# Reshaping a nanobody interface with prefoldin subunit 1

The target was prefoldin subunit 1 from Brachionus, or possibly one domain of it: MSTAVLHPNVDLELKKAFEDLQVKMLTNRNQMKVIGAQVDQLKRQIQHAKLTESELNQLEKSVPMYEGIGRMFVLSDKDKVMKNLDTKAKNYETKIQSLEKSKEYLEKSLKDSEQSLRELISVKQGKK

The starting binder was a 122-residue nanobody (VHH): QVQLQESGGGLVQAGGSLRLSCAVSGSIFSGYGADWYRQAPGKQRELVASLNFIGGAAYADSVKGRFTITRDNAKNTVYLQMNSLKPEDTAVYYCHADVFVTPPSLTLGDYWGQGTQVTVSS

Predicted starting complex, target first:
Amino acid sequence: MSTAVLHPNVDLELKKAFEDLQVKMLTNRNQMKVIGAQVDQLKRQIQHAKLTESELNQLEKSVPMYEGIGRMFVLSDKDKVMKNLDTKAKNYETKIQSLEKSKEYLEKSLKDSEQSLRELISVKQGKK
Amino acid sequence: QVQLQESGGGLVQAGGSLRLSCAVSGSIFSGYGADWYRQAPGKQRELVASLNFIGGAAYADSVKGRFTITRDNAKNTVYLQMNSLKPEDTAVYYCHADVFVTPPSLTLGDYWGQGTQVTVSS
């Protein structure tokens, strides 16, 4: 660069902005990775709940449930278990949708940051 | 381990407001989600509001526009601002934290507070 004329304070400000943007991009990438892991875990819990519901539903009439010493639980206890499983799956789906919406925001923020970084690199190398 | 302590419940007239607090203490490996659930007598515990680890919020349809979940990371405290309260909002409110631990366990860490009573009179 034969003719780059930058004030020393401007170079420092550009260096700081570049470093801040890189930290933001790394943070966004790490957050998206954590979101992915959380969504996968929630999906596994939903699948487990649905499989449990399917097994209980298929065997509900022929298999009484027991709890405690010498006591029997009737079909109404199975209905509570089935409803709790359905509610749990629904709550986890709500959490997944919130996480996926947040991931979309982070993806957009990352793309915007990548563009800003390319622009800062061009300024740091001098005007074209 | 993680411990949760709710406060701010009480008696309020319909149309009033309350702010619930949940102090979070103990060891947390990474970011956590925080939720508010409620349970009225004779009903299932239901999700009221959820805040994911990066600040995305979700609400039950029955409270949308009236309740707001927030977190103060410096105080490690989760809040539920409840406005325009109705008698139907009467319940025990529970703070809940999802702690997504690192390996070897990928299970949800379920942590619950003891609950705080909210009573809305007409």

Residues are numbered sequentially along each chain, not by an antibody scheme. All structures and binding effects described here were predicted by computation, and none was measured.

The site lay on two helical stretches of the target. One ran from Gln31 to Gln45 and mixed glutamines with the hydrophobic Val34, Ile35 and Leu42. The other ran from Lys83 to Ser102 and was largely polar, with several lysines. The nanobody met them with its three CDR loops and the framework residues Gln44 and Leu47.

Each mutant was built on the best design so far, called the parent sequence, and compared with it.

## CDR2 and CDR3 across the two helices

The first mutant combined N52G and L108S. The binder's Asn52, in CDR2, had hydrogen-bonded to the backbone of target Ser98 and to the Ser98 and Ser102 side chains, while resting against Leu99. Its Leu108, in CDR3, had packed against target Gln41. Per the model, the pair probably lowered affinity by a large margin, and the parent sequence was kept. No reliable binding pose emerged. Glycine has no side chain to make those hydrogen bonds, and serine offers little packing surface, so either substitution could have been responsible.

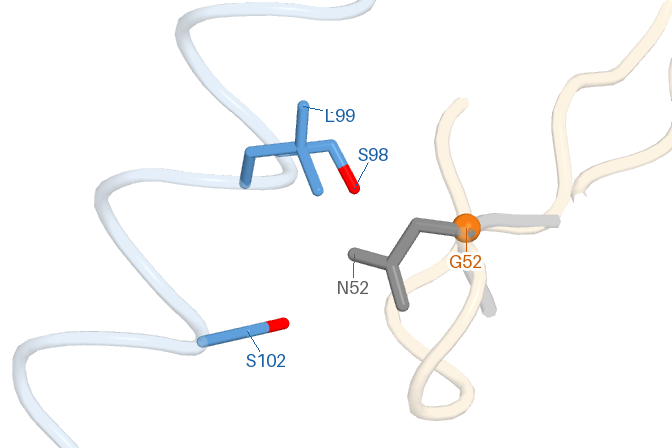
N52G laid onto the parent's pose near target Ser98, Leu99 and Ser102, with old side chains in gray, new ones in orange and target residues in blue, as in all the close-ups. These views use one predicted model apiece and draw its polar contacts as dashes; a bond that most other predictions lack is treated as absent in the text.

Next came I54L with D98Q. The binder's Ile54 had lain against target Gln31, Ser102 and Leu106, and its Asp98 had formed a salt bridge with target Lys95. In comparison to the parent sequence, this mutant showed a predicted loss of affinity and was dropped. Its placement on the target was uncertain. Leucine keeps the hydrophobic character of isoleucine, whereas glutamine gives up the negative charge of aspartate. The missing charge was therefore a plausible cause, though the two were not tested apart.

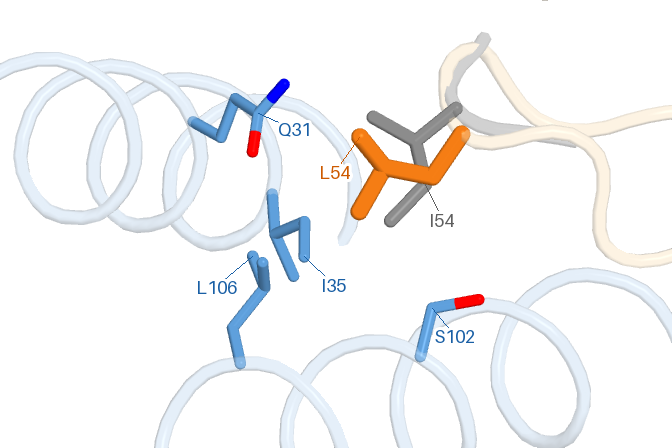
I54L with target Gln31, Ile35, Ser102 and Leu106.

## CDR1 and the central contacts

G31L placed a leucine in CDR1, where the binder's Gly31 had made no consistent contact with the target. With G31L, the binder was expected to bind much less tightly, so the parent sequence stood. The model could not settle on a complex, and no lost contact explained the result. Glycine can adopt backbone angles that other residues resist, and the loop may have depended on that freedom.

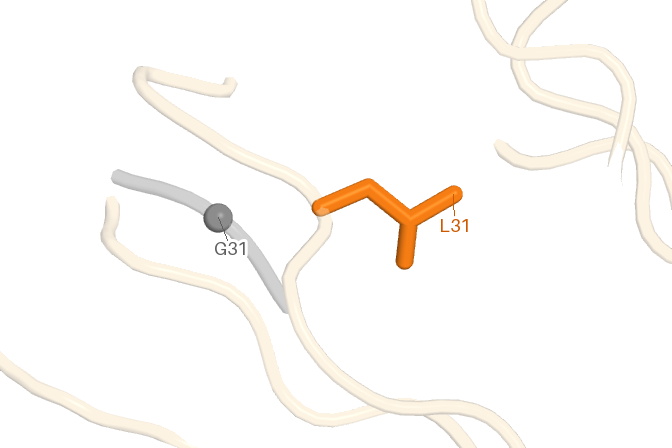
G31L laid onto the parent's pose, with no target residue near enough to be drawn.

Another mutant put a smaller residue at the same position, G31S, alongside F100M. The binder's Phe100, in CDR3, had packed against target Gln38 and Leu42. Relative to the parent sequence, the pair made the modelled interaction far weaker, and it was discarded. There was no dependable pose to inspect. Methionine is hydrophobic but lacks the rigid, flat face of an aromatic ring, and even serine might have strained a loop suited to glycine.

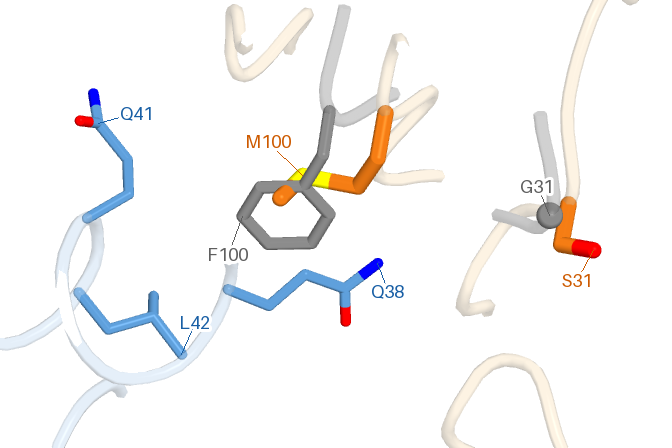
The F100M and G31S mutant with target Gln38, Gln41 and Leu42.

I54W and D98T returned to the binder's Ile54, beside target Gln31, Ser102 and Leu106, and to its Asp98, paired with Lys95. The prediction classed this combination as strongly affinity-reducing, and the parent sequence remained. The binding geometry was left unresolved. Threonine, like glutamine before it, cannot form a salt bridge, and the bulky tryptophan may also have crowded the target's helices.

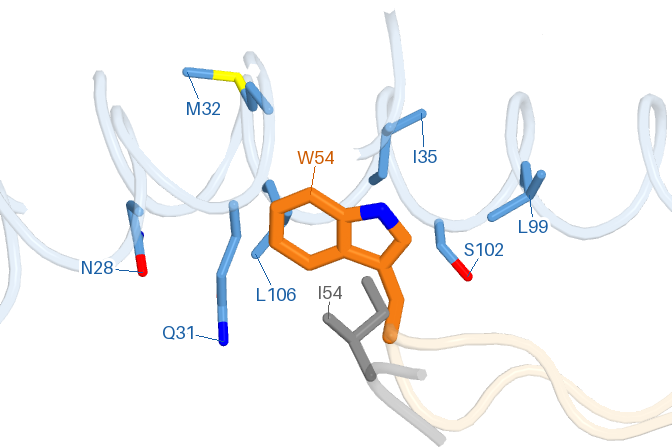
I54W laid onto the parent's pose among target Asn28, Gln31, Met32, Ile35, Leu99, Ser102 and Leu106.

## The polar face around target Lys95 and Ser98

N52K changed only the binder's Asn52, the hydrogen-bonding partner of target Ser98 and Ser102. The N52K variant was predicted to lose much of its affinity and was not retained. It had no convincing docked position. As a lone substitution, it showed that this position mattered in its own right. Asparagine's short amide can both donate and accept hydrogen bonds, while lysine is longer, only donates, and would bring a positive charge near target Lys95.

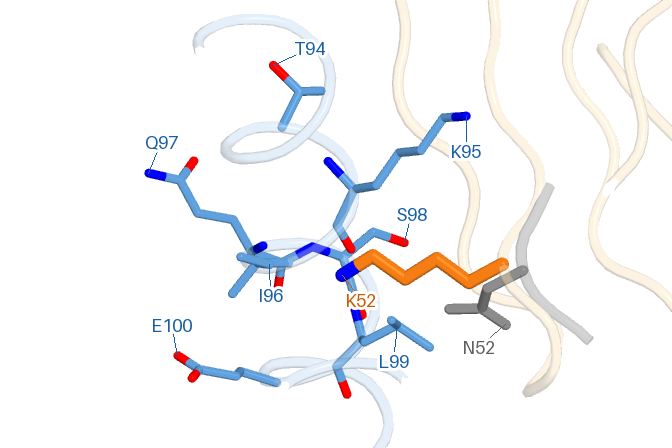
N52K laid onto the parent's pose beside target residues Thr94 to Glu100, including Lys95 and Ser98.

D35I was then paired with L108D. The binder's Asp35, in CDR1, had shared target Lys95 with Asp98 through a salt bridge of its own, and its Leu108 had rested on target Gln41. According to the model, these substitutions probably cut affinity sharply, leaving the parent sequence in place. No trustworthy complex was obtained. One substitution removed a charge that complemented the lysine and the other put a charge into a packing position, so both may have contributed.

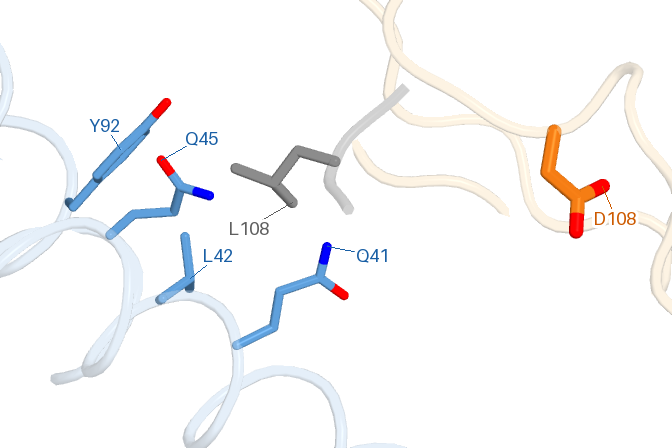
L108D laid onto the parent's pose near target Gln41, Leu42, Gln45 and Tyr92.

N52Y and D98Y introduced tyrosines where the binder had hydrogen-bonded to target Ser98 and Ser102 and formed a salt bridge with Lys95. Compared with the parent sequence, the binder carrying both showed a large computed loss of affinity and was set aside. The model placed it with little confidence. Tyrosine can hydrogen-bond, but its hydroxyl sits at the far end of a large, uncharged ring, probably a poor substitute for either short polar side chain.

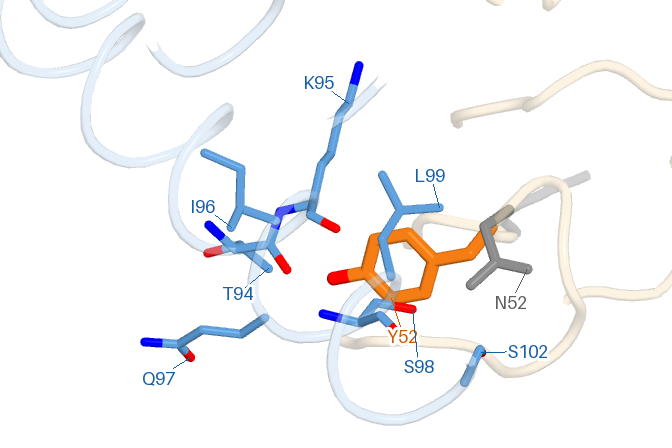
N52Y laid onto the parent's pose near target Thr94, Lys95, Ile96, Gln97, Ser98, Leu99 and Ser102.

## Loop positions in and around the site

G31L appeared again, now with V101L in CDR3. Neither Gly31 nor Val101 of the binder had touched the target consistently. With this pair, the binder was expected to bind far less tightly, and the parent sequence was unchanged. Again no credible pose was found. G31L alone had already produced a large predicted loss, so the mutant said little about V101L.

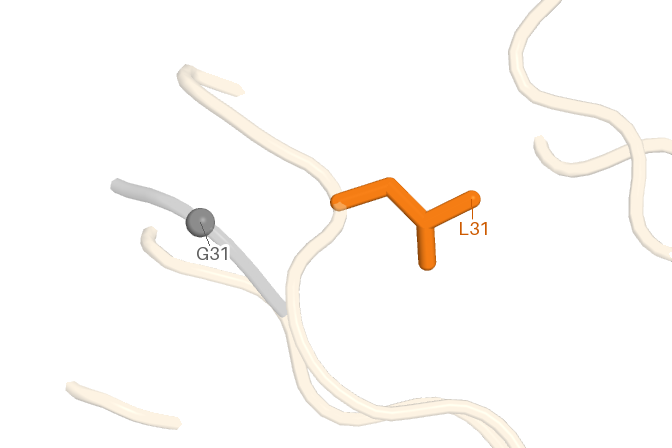
G31L from the double mutant laid onto the parent's pose, with no target residue close enough to show.

S50R and N52S altered two nearby CDR2 residues. The binder's Ser50 had only grazed target Lys95, while its Asn52 had engaged Ser98, Leu99 and Ser102. Relative to the parent sequence, the predicted interaction became much weaker, and neither substitution was kept. The complex was too uncertain for contacts to be assigned. Serine may have been too short to reproduce the asparagine's hydrogen bonds, and arginine could have repelled Lys95.

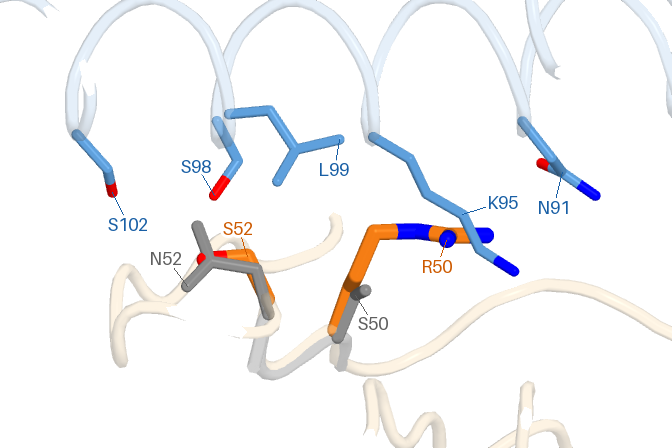
N52S and S50R laid onto the parent's pose near target Asn91, Lys95, Ser98, Leu99 and Ser102.

F53V came with T107H. The binder's Phe53, in CDR2, had covered target Gln31, Val34, Ile35 and Gln38, and its Thr107, in CDR3, had brushed Gln41. The model marked the pair as strongly affinity-reducing, so the parent sequence stayed. It gave no well-defined binding mode. Valine probably could not span the helical surface that the ring had covered, although an effect of the histidine could not be excluded.

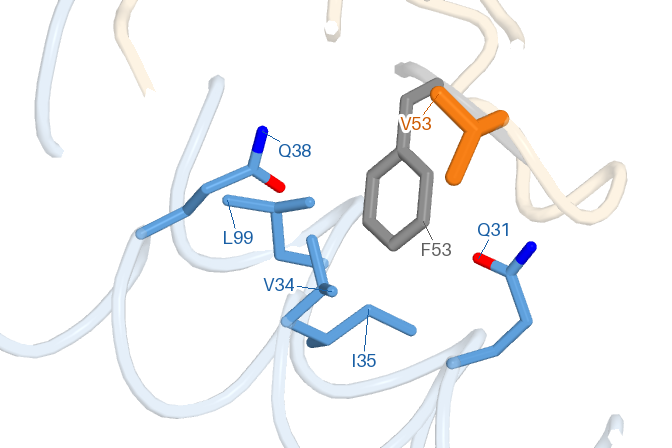
F53V with target Gln31, Val34, Ile35, Gln38 and Leu99.

## CDR2 and CDR1 beside target Lys95 and Gln38

S50H was made alone, replacing the binder serine that had scarcely reached target Lys95. The S50H variant gained predicted affinity and became the new parent sequence. His50 packed against Lys95, while the binder's Phe53 lost its contact with target Gln31. The imidazole ring likely supplied a surface for the lysine's long aliphatic stem. Unlike arginine, histidine is mostly uncharged at neutral pH, though the arginine mutant had also lost Asn52 and was not a clean comparison.

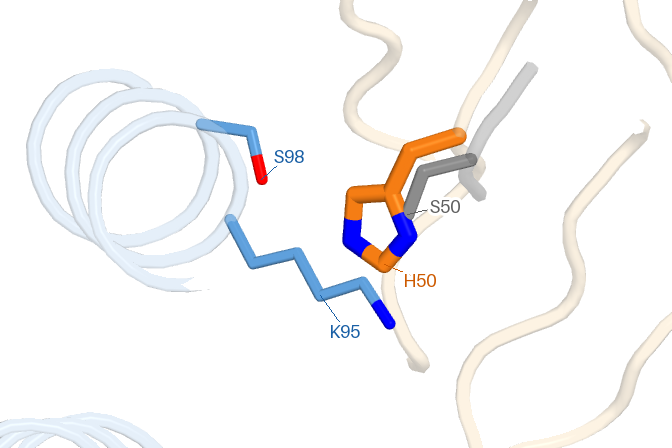
S50H with target Lys95 and Ser98.

G31L was tested on this new parent sequence, in which the binder's Gly31 lightly touched target Gln38. Per the model, it probably lowered affinity greatly, and the S50H parent was retained. This time the contacts could be read. Leu31 still only skimmed Gln38, and the binder's Gln44 picked up packing and a hydrogen bond with target Thr87. Those changes did not account for the loss, which again suggested a need for glycine within the loop.

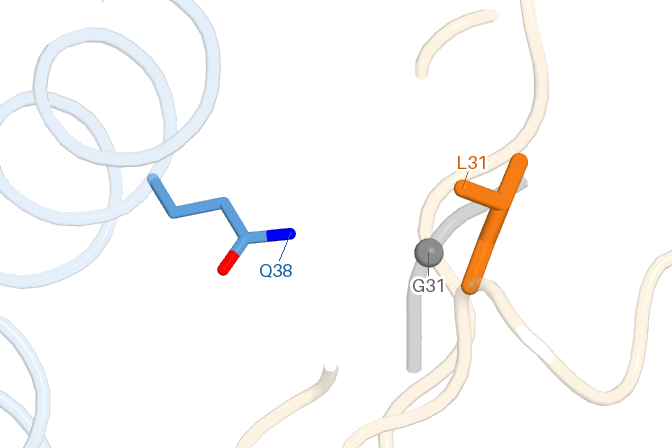
G31L with target Gln38.

## Packing along the helix from target Gln31 to Gln45

F53L was combined with A57S. In the parent sequence, the binder's Phe53 had lain across target Val34, Ile35, Gln38 and Leu99, and its Ala57 had no lasting target contact. In comparison to that parent, the mutant showed a steep drop in predicted affinity and went no further. Its pose was unreliable. Together with the valine mutant, this suggested that an aliphatic side chain could not replace the ring, though neither Phe53 substitution was made alone.

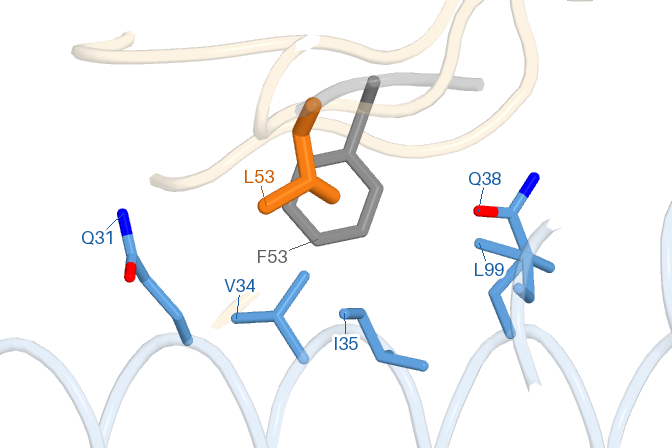
F53L with target Gln31, Val34, Ile35, Gln38 and Leu99.

D35Q and F100M changed the binder's Asp35, salt-bridged to target Lys95, and its Phe100, which now lay against Gln38, Gln41 and Leu42. With both, the binder was expected to bind much less tightly, and the parent sequence held. No clear docking arrangement resulted. Glutamine preserved polarity without the charge, and methionine preserved hydrophobicity without the ring. Either shortfall might have been enough.

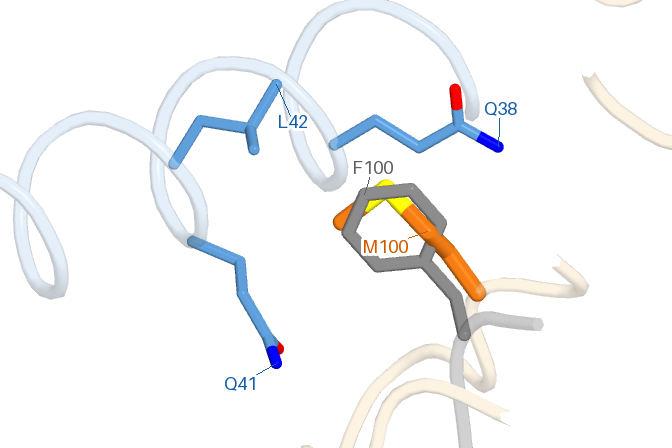
F100M with target Gln38, Gln41 and Leu42.

I54V and L106G shortened two side chains. The binder's Ile54 had contacted target Gln31, Ser102 and Leu106, whereas the binder's own Leu106, in CDR3, had only a marginal contact with target Gln41. Relative to the parent sequence, the pair made the modelled interaction stronger, and both were carried forward. Val54 packed only on target Gln31, Gly106 made a backbone hydrogen bond to Gln41, and the binder's Phe53 regained its contact with Gln31. Less bulk and a more flexible CDR3 may have let the loops settle against the helix, but the gain could not be assigned to either substitution.

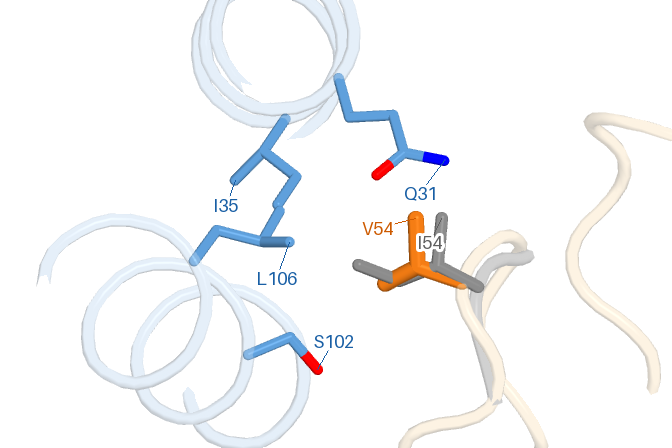
I54V with target Gln31, Ile35, Ser102 and Leu106.

I28F and L108I were added to that parent sequence. The binder's Ile28, in CDR1, had made no sustained target contact, and its Leu108 had by now come to rest on target Gln45 and Tyr92. The prediction classed the pair as affinity-enhancing, and both were kept. Phe28 still had no steady contact, while Ile108 packed against target Gln41, Leu42 and Gln45. Unlike the serine and aspartate tried there earlier, isoleucine stayed hydrophobic, and its branching may have suited this helix. An indirect contribution from Phe28 remained possible.

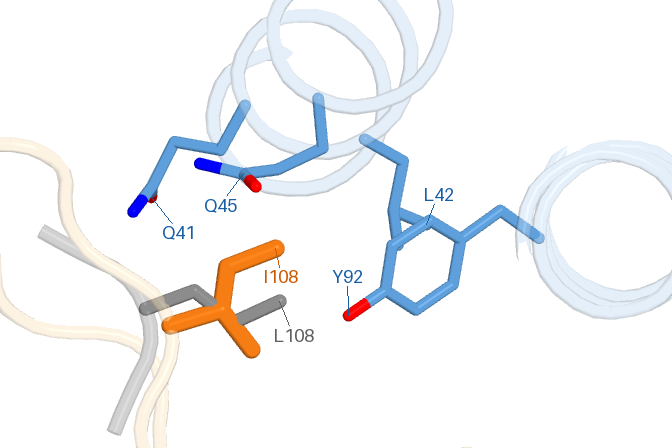
L108I with target Gln41, Leu42, Gln45 and Tyr92.

## The interface as a whole

The best design carried I28F, S50H, I54V, L106G and L108I: QVQLQESGGGLVQAGGSLRLSCAVSGSFFSGYGADWYRQAPGKQRELVAHLNFVGGAAYADSVKGRFTITRDNAKNTVYLQMNSLKPEDTAVYYCHADVFVTPPSGTIGDYWGQGTQVTVSS

It was predicted to bind far better than the starting nanobody, with a confidently modelled interface. Beyond the contacts already described, the binder's His50 hydrogen-bonded to target Ser98 and its Asp110 formed a salt bridge with Lys88. In the framework, Gln44 engaged target Lys83, Asn84 and Thr87, and Leu47 packed on Asn91.

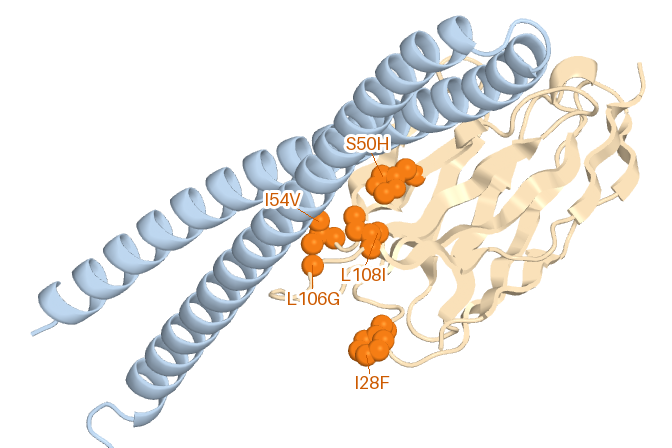
The whole final complex, with the target in pale blue, the binder in pale orange and the side chains that differ from the start as orange spheres.

On the target's polar helix, the predictions favored the binder's acidic Asp35 and Asp98 around Lys95, the ring of His50 against that lysine, and the short amide of Asn52 at Ser98 and Ser102. On the other helix, they favored aromatic rings at binder positions 53 and 100, covering target Val34, Ile35, Gln38 and Leu42, with a compact valine at 54 and a hydrophobic isoleucine at 108. Backbone contacts also featured: the binder's Gly31 hydrogen-bonded to target Gln38, and its Val101, Gly106 and Thr107 to Gln41.

The clearest substitutions to avoid were G31L and N52K, each predicted to be very costly alone. Mutants that removed either aspartate, replaced Phe53 or Phe100, or made position 108 polar also fared worse in the model, although that evidence came from paired substitutions.